Substitutions in a minibinder against a NADAR domain-containing protein

Target sequence: MSDYVFFWGHTGDGKSLGKEVFSQWFPASFQADGRIFSTTEQWMMFQKAVLFKDNHTASLILREPDPKKIKALGRKVKNFDEKTWDKYKYAIVLKGNYLKFTQNRKLLQVLLSYEGKTFVEASPYDKVWGIGLRATDKRALTETTWQGENLLGKALTKIANDLKDMY

Starting binder sequence: DEDDEEEIDRLITLAMFEAVARAVANSKSSPESIRFGLKLLRVAMRLFRKYAGKNPSPFDDVDKLMKKADQKDAKRVKQ

The site on this NADAR domain-containing protein takes in a helical stretch from D86 to L108, the neighbouring helical residues K158, D162 and L163, and the tail from D165 to Y167. Strand residues Q31 and A32 and the loop after them lie alongside. All structures and binding effects here are model predictions, so experiments might show something different.

The binder is a 79-residue minibinder that the model cannot initially place on the target with confidence. Each round makes substitutions in the template, the best design so far, and is judged against it.

1. Does I8E+M16H do anything to predicted binding at all? Yes, it weakens it. Both substitutions replace hydrophobic side chains on the binder's first helix with polar ones. Neither version has a reliable placement, so contacts cannot explain the difference. The starting design remains the template.

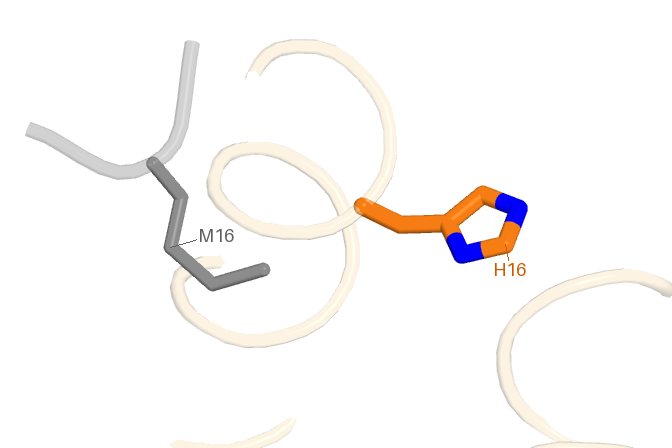
M16H, with the old binder laid onto the new pose and no target residue near enough to draw; close-ups show old side chains in gray, new ones in orange and target residues in blue. Here and below, any dashes link polar atoms that lie close in one sampled model; a bond that most other predictions lack is treated as absent in the text.

2. Is the S33D+F36Y variant predicted to be better, worse or tied? Better, and the binder now has a defined position. On its second helix, D33 forms a salt bridge with target R105. Binder Y36 lies against target R105, L108 and M166, and hydrogen bonds to the backbone of T102. An acid suits the arginine, and tyrosine adds a hydroxyl to the ring already present, though the share of each is unknown. Both enter the template.

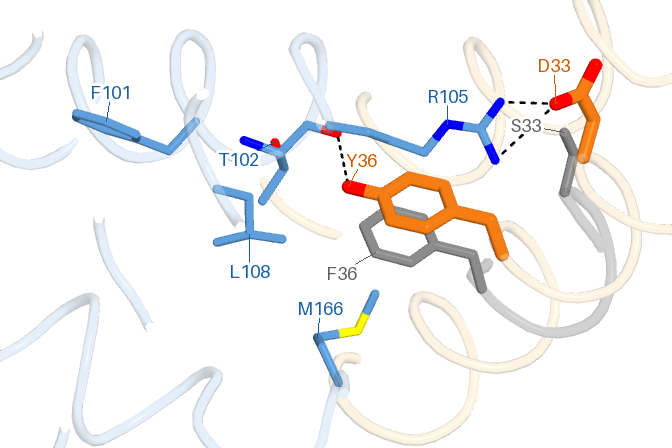
S33D+F36Y with target F101, T102, R105, L108 and M166.

3. If we make A19S, do we lose predicted affinity? No, we gain it. On the first helix, binder A19 simply rests against target T102, whereas serine hydrogen bonds to both T102 and Q103. A small hydroxyl appears to suit this polar spot, even though binder M16 loses touch with T102. A19S is carried forward.

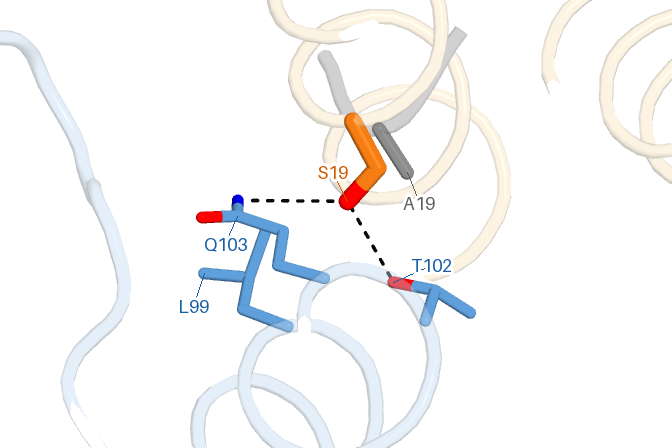
A19S with target L99, T102 and Q103.

4. How would you characterise the modelled outcome of R46L+L47N? Binding is impaired. On the second helix, binder R46 makes a salt bridge with target D165 and a hydrogen bond to the backbone of D162, while binder L47 leans on D162. Neither replacement keeps a lasting contact. Leucine cannot supply the charge or hydrogen bond that this acidic patch seems to reward, though L47N may also contribute. The template stands.

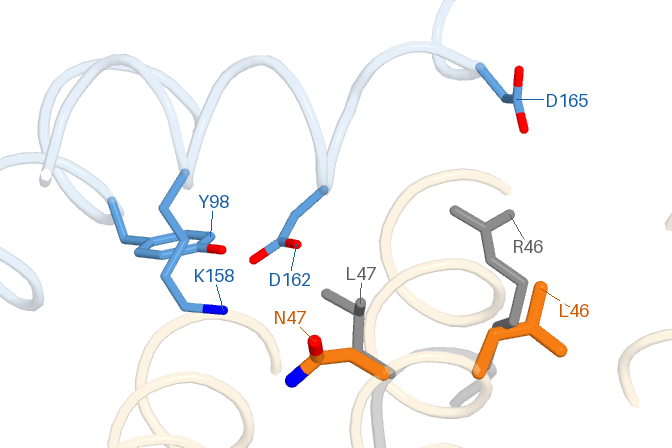
R46L+L47N with target Y98, K158, D162 and D165.

5. What is the predicted binding outcome of E18A+L47N? A reduction. Binder E18, on the first helix, touches target A32 and hydrogen bonds to the backbone of target D33, despite their like charges. Alanine only grazes target L99 and Q103, and binder N47 trades contact with target D162 for a brush with Y98. Binder S19 also loses its bond to target Q103, and binder Y36 its packing against T102. Lost reach at 18 is one plausible cost, and the pair is dropped.

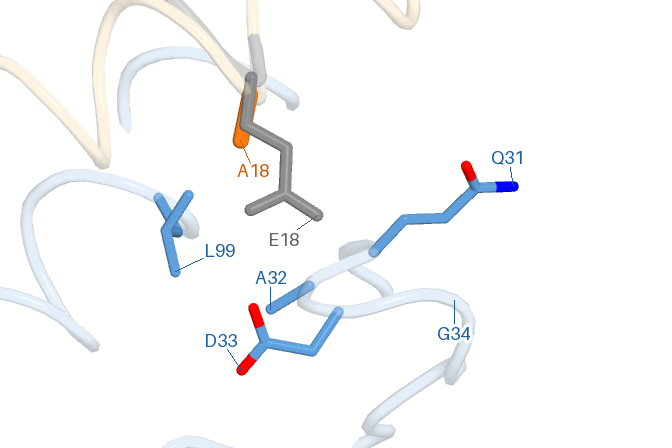
E18A with target Q31, A32, D33, G34 and L99.

6. Does I12M+M16E have any effect on predicted binding? Yes, it weakens it greatly, and the model can no longer settle on a placement. In the template's first helix, I12 sits against target L94 and Y98, and M16 against Y98 and L163. Putting a charge into this hydrophobic patch is a likely problem, although the change at 12 cannot be cleared. Neither substitution is kept.

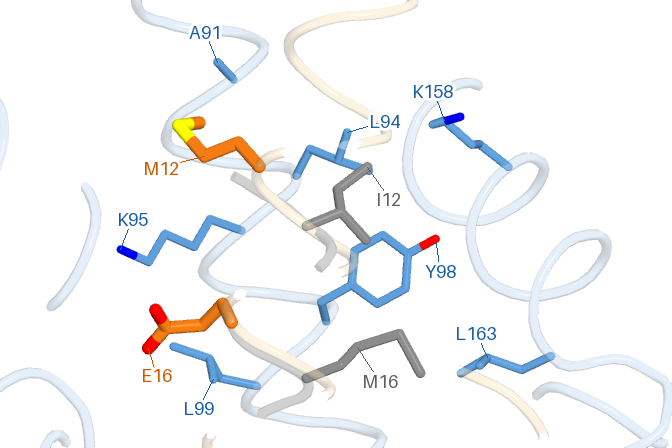
I12M+M16E with target L94, Y98, L163 and nearby residues.

7. Would you tag R22L+L47I as better, worse or a tie in the predictions? A tie. Leucine at binder position 22, on the first helix, keeps arginine's contact with target Q31 and Q103 but lacks its hydrogen bond to Q31. Binder I47 only skims target Y98 and D162. Elsewhere, binder E18 gains contact with target Q31, and binder M16 loses L163. The arginine's hydrogen bond seems dispensable, but the template does not change.

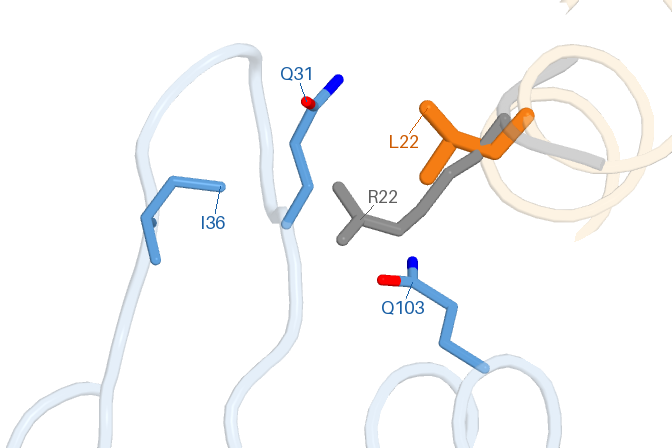
R22L with target Q31, I36 and Q103.

8. If we make D1H+R22Y, does predicted affinity fall? No, it rises. Binder position 1, in a loop, has no stable target contact with either residue. Binder Y22 gives up the hydrogen bond to target Q31 but lies against Q31 and Q103, where a flat ring may fit the amides well. Binder M16 gains target T102, Y36 exchanges packing against T102 for Y167, and L47 loses D162. The contacts point toward R22Y without isolating it, and both substitutions are adopted.

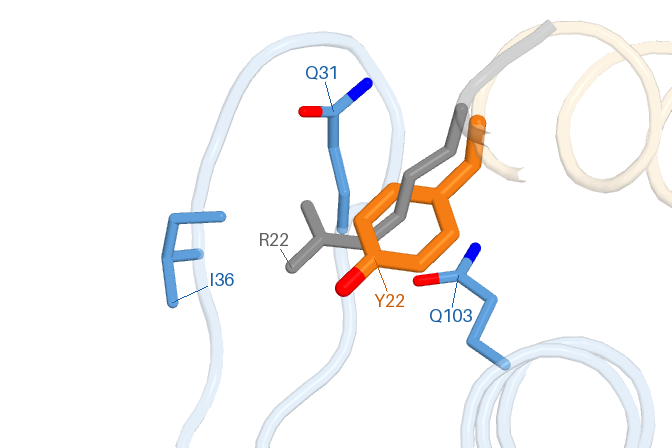
R22Y with target Q31, I36 and Q103.

9. How does binding fare in the model with L11F+Y36H? It is severely impaired. Binder F11, on the first helix, meets target A91 and K95, where leucine hardly reaches A91. Binder H36 retains the bond to the target's T102 backbone and the contact with R105, but loses L108, M166 and Y167. Binder K39 also loses its bond to the M166 backbone, while binder E32 gains a salt bridge with R105. The smaller, more polar ring at 36 probably fills its pocket poorly. The pair is discarded.

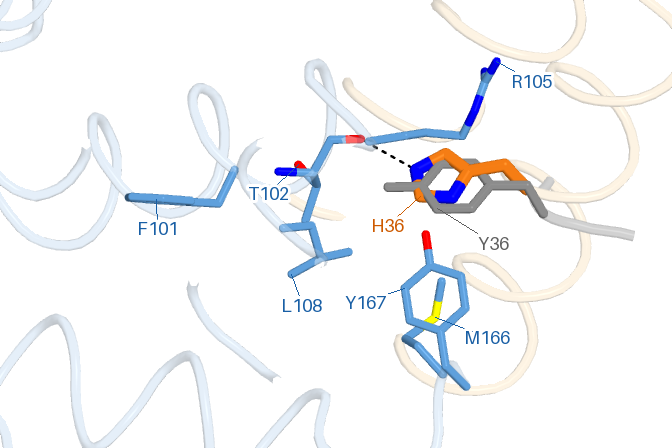
Y36H with target F101, T102, R105, L108, M166 and Y167.

10. What outcome is computed for I12T+Y22H? No meaningful shift in binding. Binder T12 still touches target L94 and Y98, and binder H22 still touches Q31 and Q103. Binder I8 picks up target K158 as binder Y36 lets go of Y167. Threonine keeps isoleucine's branched shape and histidine keeps a flat ring, which may explain the tolerance. The template keeps I12 and Y22.

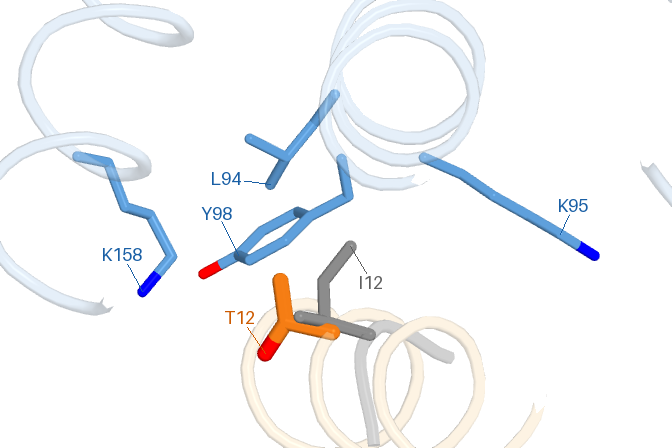
I12T with target L94, K95, Y98 and K158.

11. Does A15Y+E18V do anything to predicted binding? Yes, it weakens it sharply. On the template's first helix, A15 sits against target L99, and E18 reaches target A32, L99 and the D33 backbone. Neither new residue holds a contact, and the binder shifts. Its L47 regains target D162, but I12 loses L94, V43 loses L163, and R46 loses its bond to the D162 backbone. Tyrosine may be too bulky for position 15, compounding the loss of the glutamate. Both are left behind.

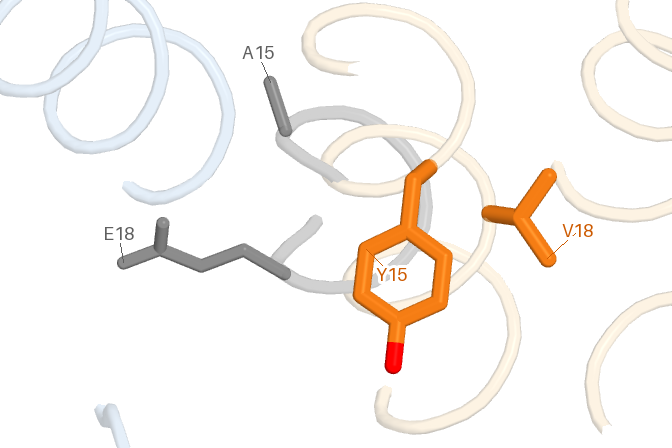
A15Y+E18V, with the old binder laid onto the new pose and no target residue near enough to draw.

12. Does the model rate E7I+L11Y better, worse or tied? Better. On the first helix, binder E7 has no persistent partner, but isoleucine rests against target K87 and Y88. Binder Y11 spreads across target Y88, A91, I92 and K95, far beyond leucine's light touch on A91. Binder L47 recovers target D162, while V43 loses L163. Covering more nonpolar surface probably helps, and suggests that a ring at 11 is not the main trouble in round 9. Both join the template.

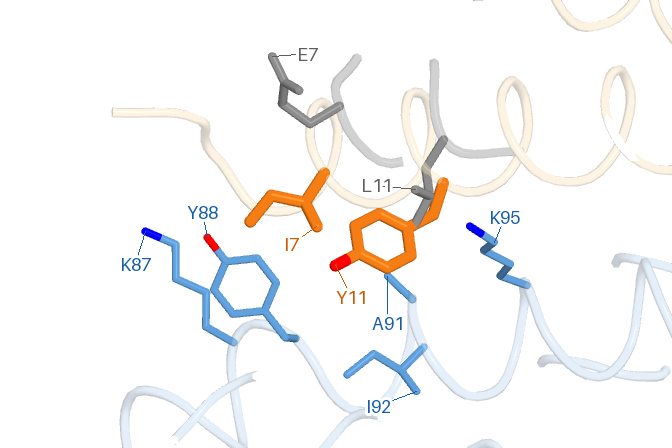
E7I+L11Y with target K87, Y88, A91, I92 and K95.

13. If we make E18N+Y51K, do we lose predicted affinity? Yes, it falls. Binder N18 touches target L99 but misses A32 and the D33 backbone. Binder position 51, on the second helix, has no regular contact before or after. Binder Y11 also loses target Y88, and R46 its bond to the D162 backbone. Suspicion falls on the shorter side chain at 18, and the template is unchanged.

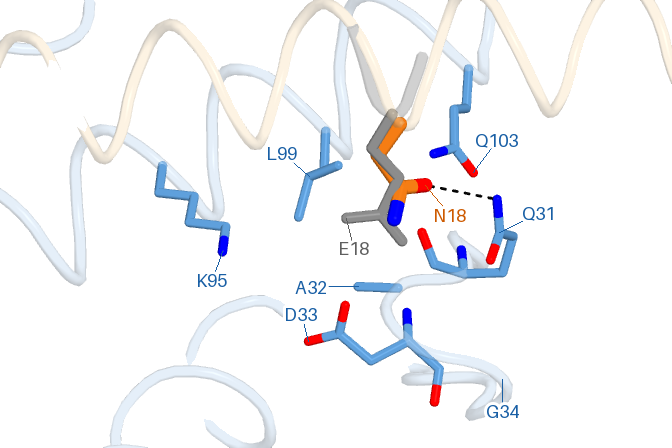
E18N with target A32, D33, L99 and nearby residues.

14. How would you describe the predicted effect of Y22F+L40A? Binding is greatly impaired. Binder F22 keeps tyrosine's contacts with target Q31 and Q103. On the second helix, binder L40 nestles against target T102 and M166, whereas alanine scarcely reaches M166, and binder K39 loses its bond to the M166 backbone. Added contacts from binder I12, A15 and S19 do not compensate. A cavity at 40 is the likelier cause, though the missing hydroxyl at 22 is not tested alone. Neither is retained.

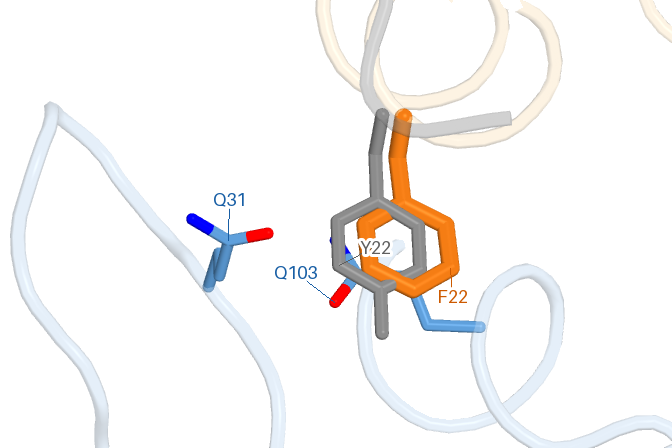
Y22F with target Q31 and Q103.

15. What is the predicted binding outcome of E18N alone? A reduction. Binder N18 again keeps only target L99, and binder Y11 again loses Y88, although A15 gains Y98. Y51K is therefore not needed for a loss like that of round 13. Glutamate's reach to the target's D33 backbone appears to outweigh the nearby like charge, consistent with the alanine and valine variants. E18 stays.

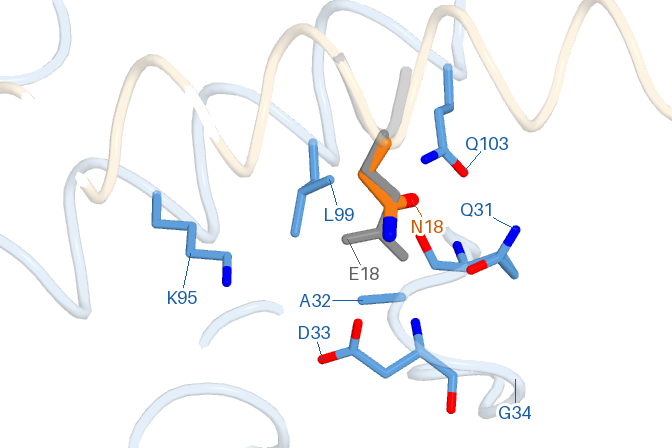
E18N with target Q31, A32, D33, L99 and nearby residues.

16. Does D4R+L47K change predicted binding at all? Yes, it strengthens it. Near the start of the first helix, binder D4 only brushes target K87, and arginine only brushes D86 and K87. Binder K47 keeps leucine's contact with target D162 and adds a salt bridge to it, despite the nearby positive K158. Binder I8, I12 and A15 gain target A91, K158 and Y98 respectively, while V43 loses M166. The salt bridge is a plausible source of the gain, though it is not isolated. Both are carried forward.

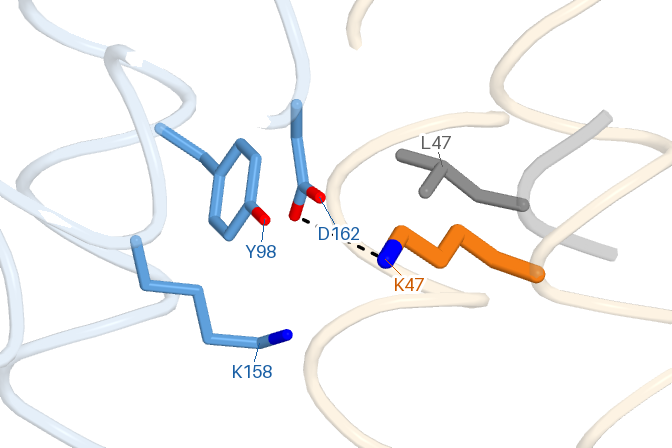
L47K with target Y98, K158 and D162.

The best design overall carries D1H+D4R+E7I+L11Y+A19S+R22Y+S33D+F36Y+L47K. It is predicted to bind far better than the start, with a confidently modelled interface.

Final binder sequence: HEDREEIIDRYITLAMFESVAYAVANSKSSPEDIRYGLKLLRVAMRKFRKYAGKNPSPFDDVDKLMKKADQKDAKRVKQ

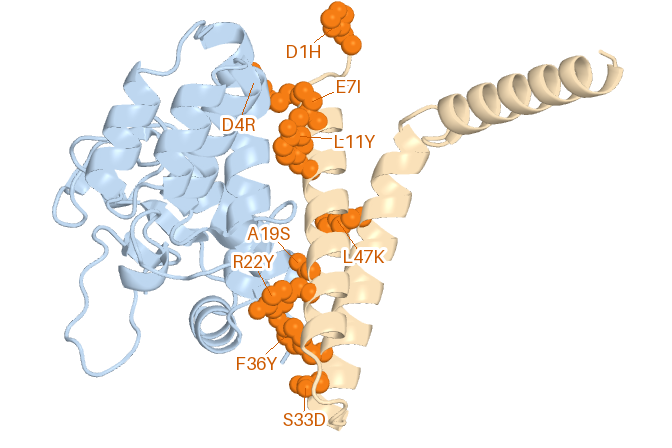
The whole final complex, with the target pale blue, the binder pale orange and side chains that differ from the start as orange spheres.

On the binder's first helix, the predictions favor nonpolar coverage of the target from K87 to L99: isoleucine at 7, tyrosine at 11, a branched residue at 12, a small one at 15 and methionine at 16. Further along, they favor glutamate at 18 reaching the target's D33 backbone, serine at 19 bonding to T102, and tyrosine at 22 against Q31 and Q103, where histidine also seems tolerated.

On the second helix, they favor aspartate at 33 facing target R105, tyrosine at 36 and leucine at 40 filling the space around T102 and M166, and basic residues at 46 and 47 beside D162 and D165. They disfavor shortening 18 and, on the evidence of paired substitutions only, polar residues at 16, bulk at 15, smaller side chains at 36 or 40, and removing the arginine at 46.